Student: The target is a KH domain-containing protein from an unclassified Pseudanabaena.

Target sequence: MPDYLALVKFLIEPLLDKPSALSLDCEKNSAGDRLRVRIAFDALDKGRVLGRYGRTIQAIRTVVTTAAQSANQVVHLDVYDPNPTEKHLNRENSEEPRSRSRSAPPPKRKSIE

Starting nanobody, numbered sequentially along the chain: QVQLQESGGGLVEAGGSLRLSCLGSGLISSILRTGWFRQAPGKEREFVASIISRTGRINYADSVKGRFTISRDNAKNTVYLQMSSLKPEDTAVYYCAGVLRSMTIVWGQGTQVTVSS

The two are predicted to dock like this:
């Protein structure tokens, strides 16, 4: 079995200001072909791990799922986030375009803002 | 856009020493972490050592602690692995890997290290 915990640690640790708070765990089903990797880190590192618009964590998910496909496994990454970013929970649209400098200040932290 | 090139492998007697080099080229400012991995025939690739670009923090696998030293020369864009007290079980292809800011992992081509008993 590929060492998914080592892979995830290898990718995430350079982003962390508090690497000692990094916690990783892996569970697999009885058949061994589906795995869940759980990731927790210090709340102060949340922005660096997630990245703008979640791009960094999505890249990490892609690397891990690609490695799992090569090993004929399915791996799900669960990132523990007790205080999710409002943008991730509230998909105001655009999906939600808004007013911009032309009519309103940015309620958004996306590139269109 | 980042390329890594290993060098310095070869044949060495048990107890001997060898220094591997990993030369980076291209957009090397994007490298967050550089590491060494190794793969013996019939085995999975395993972690050996790494160094984080921003902080200089170093990690070693337990099997090499005290015998291997990773270091970096930023002026030459090179990461070194100094291997000492080599054992036959250190025989493997050694790979340099870089974690990029995009979360892409770049691998070098590998360099063979053979430790004779």
């Amino acid at each position: 079995m590929p060492d998914y915990l080592a892979l995830v640690k290898f990718l995430i640790e350079p982003l962390l200001d508090k690497p000692s708070a990094l916690s990783l765990d892996c569970e697999k089903n009885s058949a061994g072909d589906r795995l869940r990797v759980r990731i927790a880190f210090d709340a102060l590192d949340k922005g660096r791990v997630l990245g703008r618009y979640g791009r960094t964590i999505q890249a990490i998910r892609t690397v891990v799922t690609t490695a799992a496909q090569s090993a004929n496994q399915v791996v799900h990454l669960d990132v523990y986030d007790p205080n999710p970013t409002e943008k991730h929970l509230n998909r105001e649209n655009s999906e939600e375009p808004r007013s911009r400098s032309r009519s309103a200040p940015p309620p958004k932290r996306k590139s269109i803002e | 856009q980042v390329q890594l090139q290993e060098s310095g492998g070869g044949l060495v007697e048990a107890g001997g020493s060898l220094r591997l080099s990993c030369l980076g080229s291209g957009l090397i400012s994007s490298i967050l972490r550089t590491g060494w991995f190794r793969q013996a025939p019939g085995k999975e690739r395993e972690f050996v050592a790494s160094i984080i670009s921003r902080t200089g923090r170093i990690n070693y696998a337990d099997s090499v602690k005290g015998r291997f030293t990773i270091s970096r020369d930023n002026a030459k864009n090179t990461v070194y692995l100094q291997m000492s007290s080599l054992k036959p079980e250190d025989t493997a292809v050694y790979y340099c890997a870089g974690v990029l800011r995009s979360m892409t992992i770049v691998w070098g081509q590998g360099t063979q290290v053979t430790v004779s008993s």

Tutor: Every structure and outcome here is a computed prediction, with no binding measurements behind it.

Student: The first step is S to F at position 50 of the binder. Is the prediction stronger binding, weaker binding or no change?

Tutor: Much weaker predicted binding. S50, in CDR2, only grazes the target's F10, and with phenylalanine there is no reliable pose. The ring may fit poorly in these surroundings, but there are no new contacts to confirm that. The starting design remains the current lead.

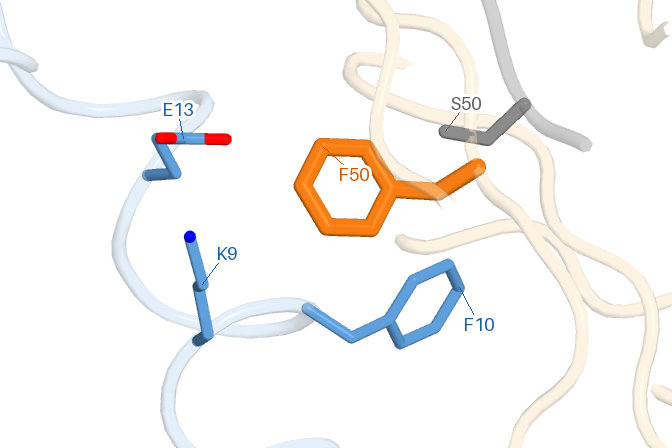
S to F at position 50 beside target K9, F10 and E13, with the old side chain gray, the new one orange and target residues blue. Only one of the repeated predictions is pictured each time, with dashes for its possible hydrogen bonds; the description keeps to bonds found in a majority of the models.

Student: Is R to I at position 57 predicted to be good or bad for binding?

Tutor: Good, and it becomes the current lead. This CDR2 arginine forms a salt bridge with the target's E13, whereas isoleucine just brushes the target's P19. So light a contact hardly explains the gain, but the salt bridge appears dispensable.

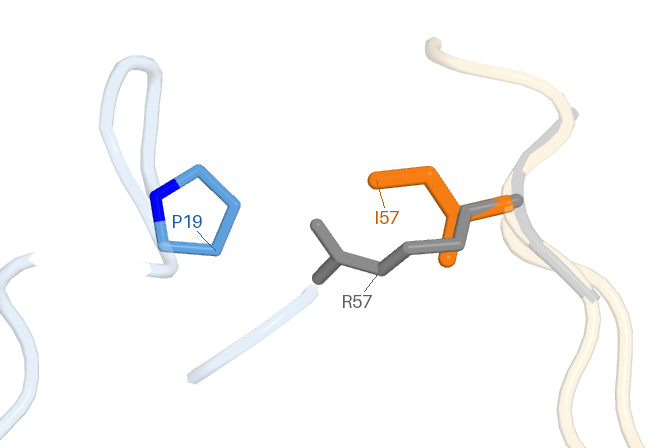
R to I at position 57 near target P19, with the old binder laid onto the new pose.

Student: Tell me plainly whether R to S at position 33 helps or harms predicted binding.

Tutor: It helps, so we carry it forward. R33, in CDR1, lies against the target's F10 and P14 and pairs with its E13. Serine keeps only P14, but the pose shifts: binder E44, F47 and S50 settle against target P2, A6 and F10, respectively. Binder R54 also escapes the like charge of target R48. Removing the long side chain probably lets the whole face seat better.

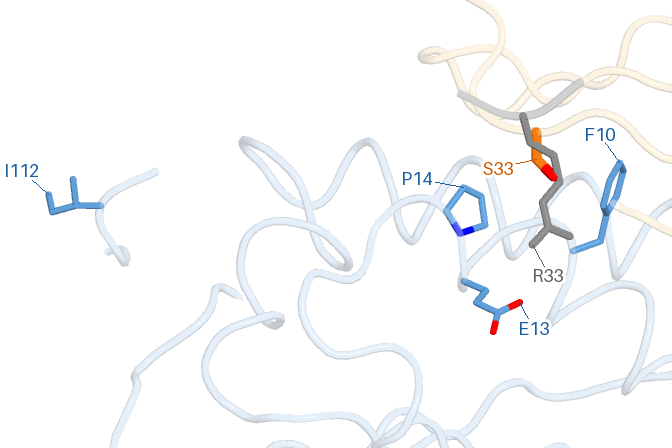
R to S at position 33, with target F10, E13, P14 and I112.

Student: Where does R to S at position 54 fall: stronger, weaker or unchanged?

Tutor: Predicted binding is about unchanged. R54, in CDR2, hydrogen-bonds to the backbone of target L16 and forms a salt bridge with target D17, while serine makes no lasting contact. Water may compete well for those loop residues, leaving the bonds worth little. The current lead keeps R54.

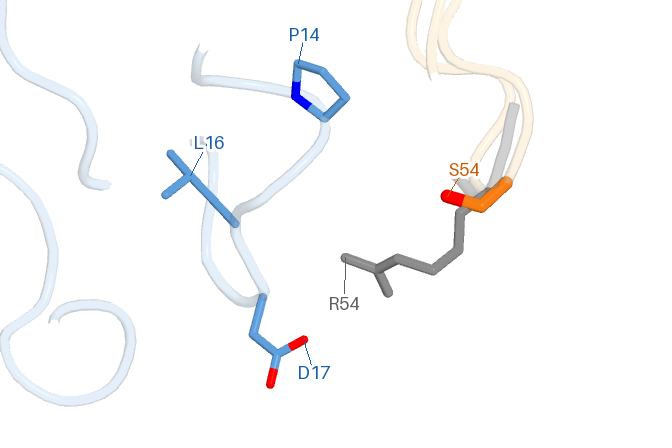
R to S at position 54, with target P14, L16 and D17.

Student: Now L to F at position 32, S to K at position 50 and N to F at position 59, together. Good or bad?

Tutor: Very bad for predicted binding. In the current lead, L32 rests on the target's P14, S50 meets its F10, and N59 hydrogen-bonds to its K9 and E13. The variant has no dependable pose, and we cannot single out one mutation as the cause. None is kept.

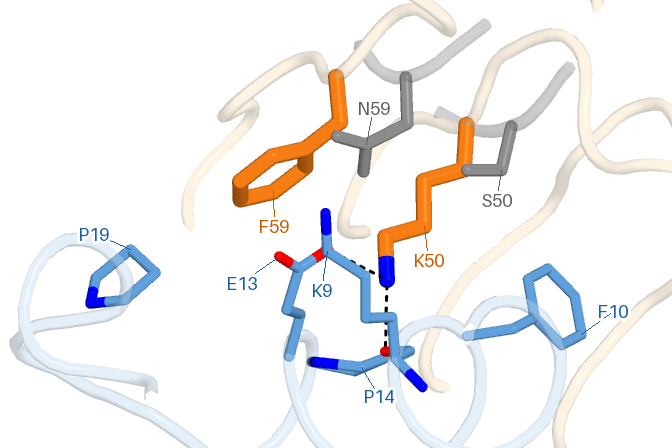
S to K at position 50 and N to F at position 59, with target K9, F10, E13, P14 and P19.

Student: Does N to L at position 59, alone, help or harm?

Tutor: It harms predicted binding greatly. Leucine, similar in size to this CDR2 asparagine, still touches the target's E13 but cannot hydrogen-bond to it or to K9. Binder F47 also loses target A6. I infer that these charged helix residues need a polar partner, so N59 stays.

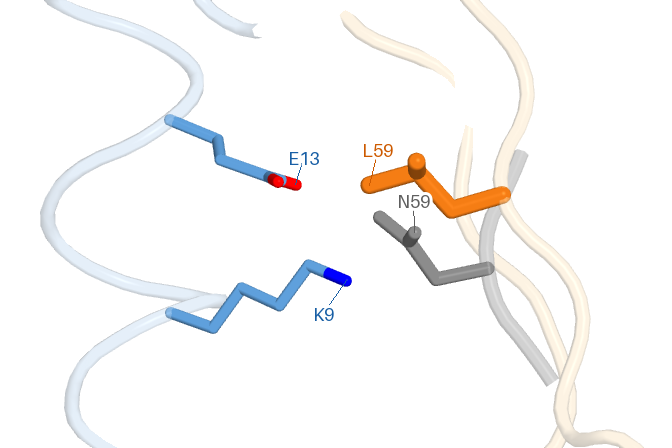
N to L at position 59, with target K9 and E13.

Student: How would you sort L to E at position 32?

Tutor: As a far weaker binder, by prediction. L32, in CDR1, covers the target's P14, which glutamate hardly reaches. A charged group is probably a poor match for proline's nonpolar ring. We keep leucine.

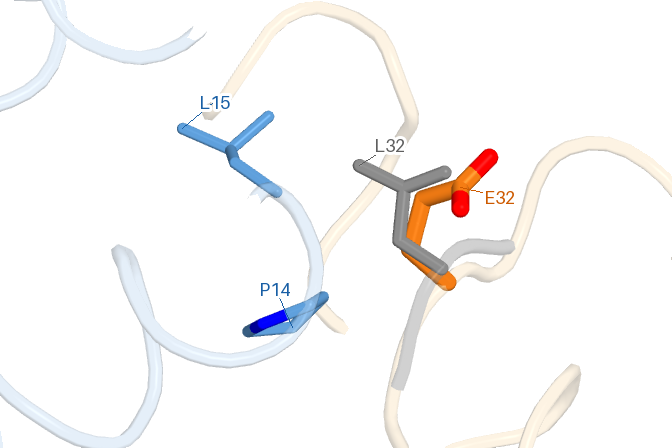
L to E at position 32, with target P14 and L15.

Student: Is S to A at position 50 good or bad?

Tutor: Bad for predicted binding, so serine stays. Both residues contact the target's F10, but with alanine the binder's framework residue E44 loses target M1 and P2. The hydroxyl may help position the binder, though the contacts do not show how.

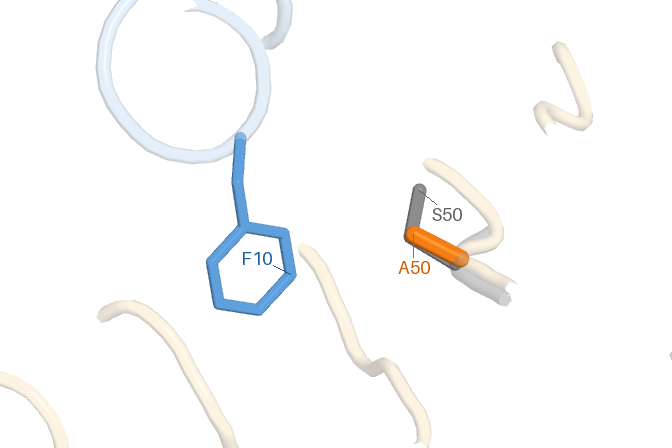
S to A at position 50, with target F10.

Student: Does S to K at position 33 help or harm?

Tutor: It harms badly in the prediction and is dropped. Serine sits against the target's P14, while lysine leaves no trustworthy pose. Along with the earlier gain from removing arginine, this suggests a long, positive side chain suits the spot poorly, even with the target's E13 nearby.

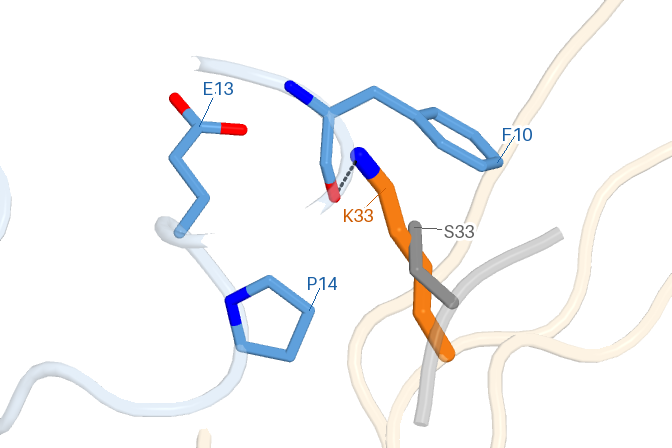
S to K at position 33, with target F10, E13 and P14.

Student: Stronger, weaker or no change for A to E at position 97?

Tutor: Far weaker predicted binding. A97, at the base of CDR3, lies against the target's F10, and the glutamate variant finds no convincing pose. It would likely force both bulk and charge against that aromatic ring. Alanine stays.

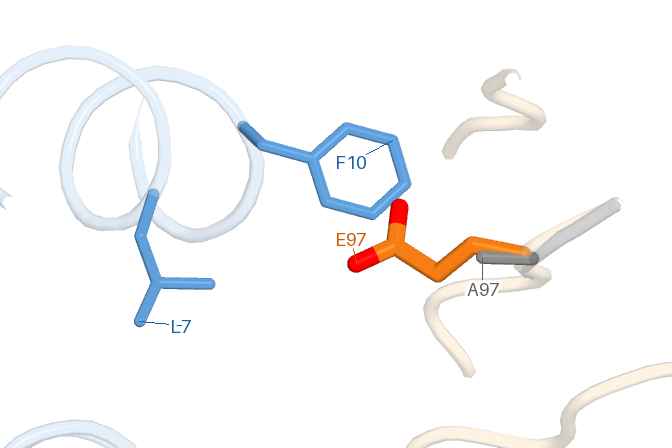
A to E at position 97 near target L7 and F10, with the variant laid onto the earlier design's pose.

Student: Take G to E at position 35, I to V at position 52 and R to K at position 54. Good or bad?

Tutor: Very bad, as modelled. Binder G35 skims target F10, I52 contacts target E13 and P14, and R54 bonds to target L16 and D17. With all three replaced, no reliable pose emerges. Glutamate beside F10 is my suspect, since the other swaps are conservative, but it is not isolated. The current lead stands.

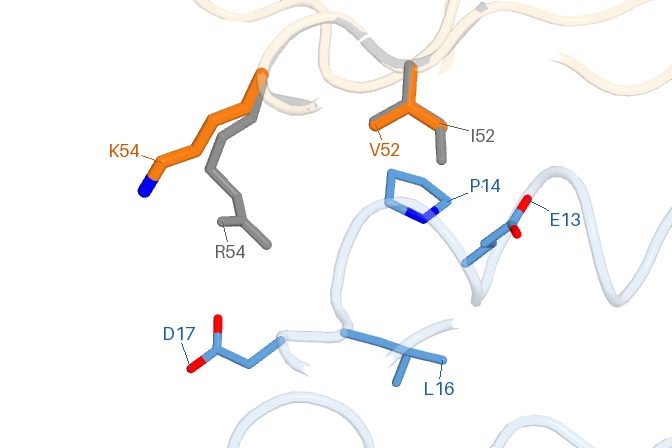
R to K at position 54 and I to V at position 52 near target E13, P14, L16 and D17, with the variant laid onto the earlier design's pose.

Student: Plainly, does I to Y at position 105 help or harm?

Tutor: It does large harm to predicted binding. This CDR3 isoleucine nestles among the target's F10, L11 and V63. Tyrosine keeps L11 and V63 but loses F10, while binder L32 loses target P14 and binder M103 loses target I60. The larger ring seems to pry neighbouring contacts apart, so I105 stays.

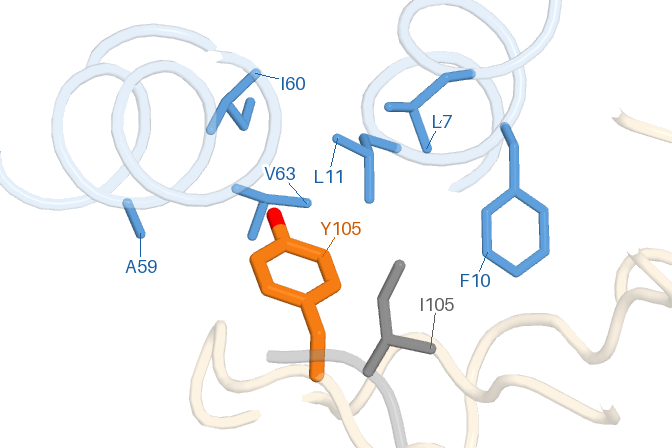
I to Y at position 105, with target L7, F10, L11, A59, I60 and V63.

Student: Which bin takes S to G at position 33, T to I at position 34 and R to N at position 54?

Tutor: Weaker predicted binding, so none is kept. Glycine gives up serine's contact with target P14 and only skims target F10. Position 34 brushes F10 before and after, and asparagine loses the bonds to target L16 and D17. Losing those bonds mattered little earlier, which points toward the CDR1 mutations without settling it.

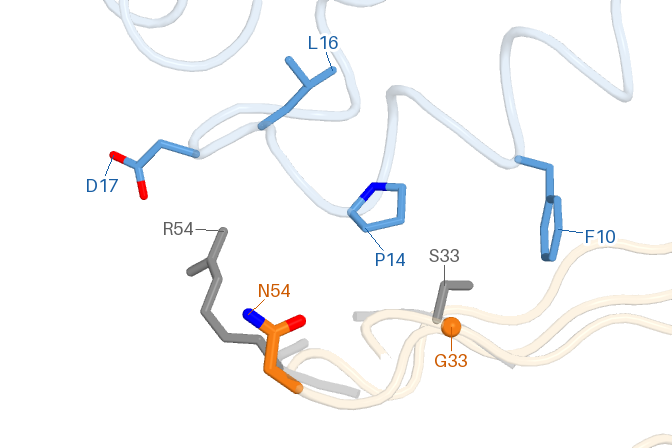
R to N at position 54 and S to G at position 33, with target F10, P14, L16 and D17.

Student: Good or bad: S to I at position 50?

Tutor: Very bad in the prediction, and we keep serine. Its contact with the target's F10 gives way to a complex with no dependable pose. Phenylalanine and alanine also fared poorly, so nonpolar side chains appear unsuited here, whatever their size.

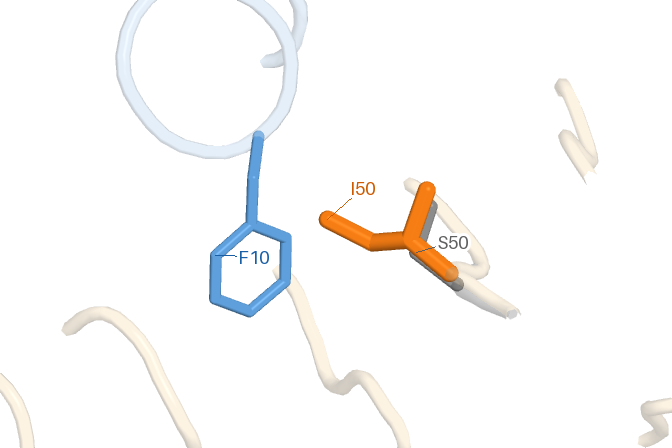
S to I at position 50 near target F10, with the variant laid onto the earlier design's pose.

Student: Do I to V at position 28, S to N at position 33 and I to T at position 52 help or harm?

Tutor: They help predicted binding, and all three enter the current lead. Position 28, in CDR1, has no lasting target contact either way. N33 keeps the target's P14, adds contact with F10 and hydrogen-bonds to the F10 backbone. T52, in CDR2, keeps P14 but lets go of E13. The new hydrogen bond is a plausible contributor, though the credit belongs to the set.

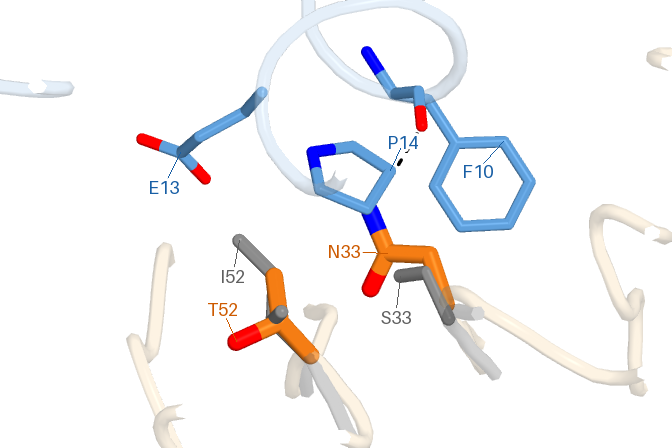
S to N at position 33 and I to T at position 52, with target F10, E13 and P14.

Student: Stronger, weaker or unchanged with R to E at position 54?

Tutor: Essentially unchanged in the prediction. Arginine's bonds to target L16 and D17 disappear, and glutamate makes no persistent contact. Even reversing the charge is tolerated, so this position seems to contribute little. The current lead is retained.

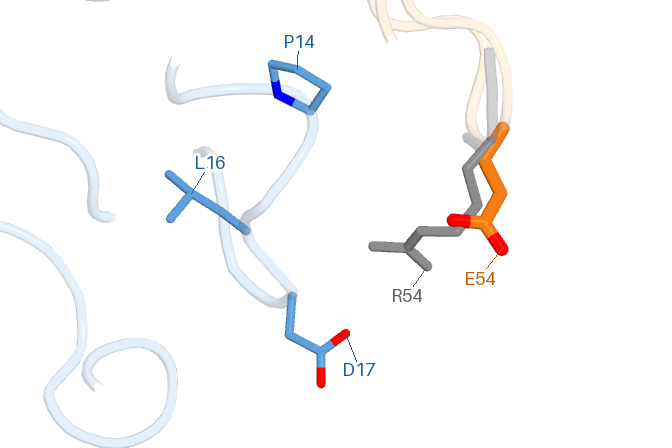
R to E at position 54, with target P14, L16 and D17.

Student: Is N to M at position 33 good or bad?

Tutor: Very bad for predicted binding. Methionine touches the target's F10, P14 and now E13, but cannot make asparagine's hydrogen bond to the F10 backbone. Like arginine and lysine, it is long, which suggests this site prefers something compact and polar. N33 stays.

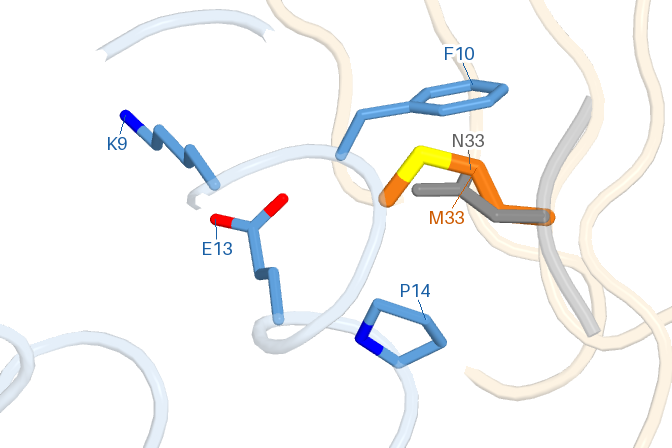
N to M at position 33, with target K9, F10, E13 and P14.

Student: Does S to Y at position 50 help or harm?

Tutor: Neither, really, as modelled, so serine stays. Tyrosine keeps the target's F10, reaches K9 and E13, and hydrogen-bonds to E13, while binder N59 loses its bonds to K9 and E13. That looks like an even trade. The hydroxyl may explain why tyrosine is tolerated and phenylalanine is not, but phenylalanine was tried in the starting design, with different neighbours.

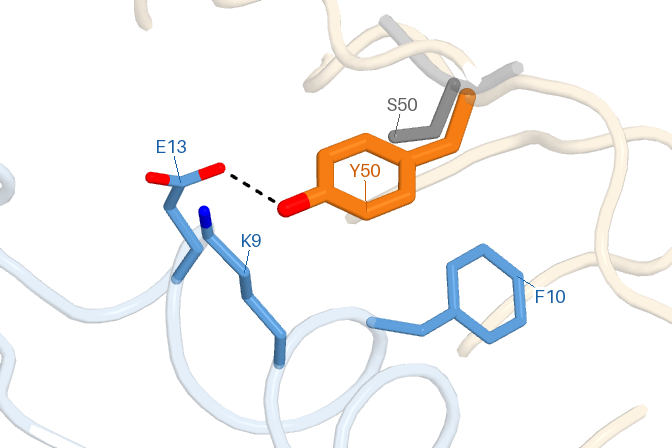
S to Y at position 50, with target K9, F10 and E13.

Student: Which design comes out best overall?

Tutor: The current lead, with V28, N33, T52 and I57. It has a confidently modelled interface and is predicted to bind far better than the starting design.

Final sequence: QVQLQESGGGLVEAGGSLRLSCLGSGLVSSILNTGWFRQAPGKEREFVASITSRTGIINYADSVKGRFTISRDNAKNTVYLQMSSLKPEDTAVYYCAGVLRSMTIVWGQGTQVTVSS

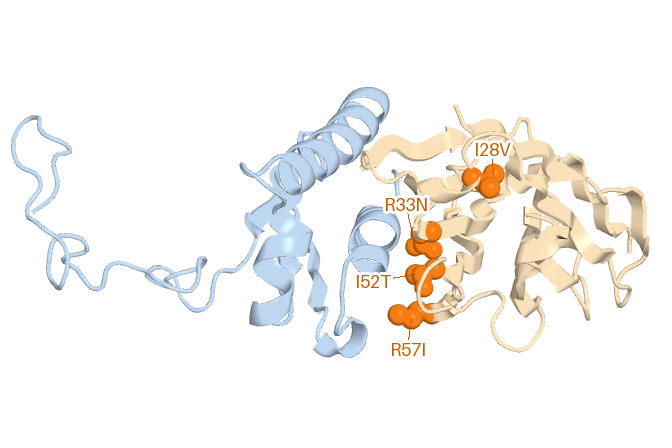
The whole final complex, with the target pale blue, the binder pale orange and side chains that differ from the start as orange spheres.

Student: What does this target want from a binder?

Tutor: The predictions favor a close fit around the helix carrying the target's F10, L11 and P14. Binder F37, A97, V99 and I105 give F10 nonpolar surroundings, L32 covers P14, and M103 reaches target L15, T56, A59 and I60. At the edge, binder E44 and F47 meet the target's N-terminal stretch.

They also favor a compact polar residue at binder position 33, a hydroxyl-bearing one at 50, and a hydrogen-bonding partner for target K9 and E13, supplied by N59. Salt bridges seem to matter less: position 54 tolerates serine or glutamate, and 57 does better with isoleucine than arginine. They argue against long side chains at 33, nonpolar replacements at 50 or 59, glutamate at 32 or 97, and a bulky ring at 105.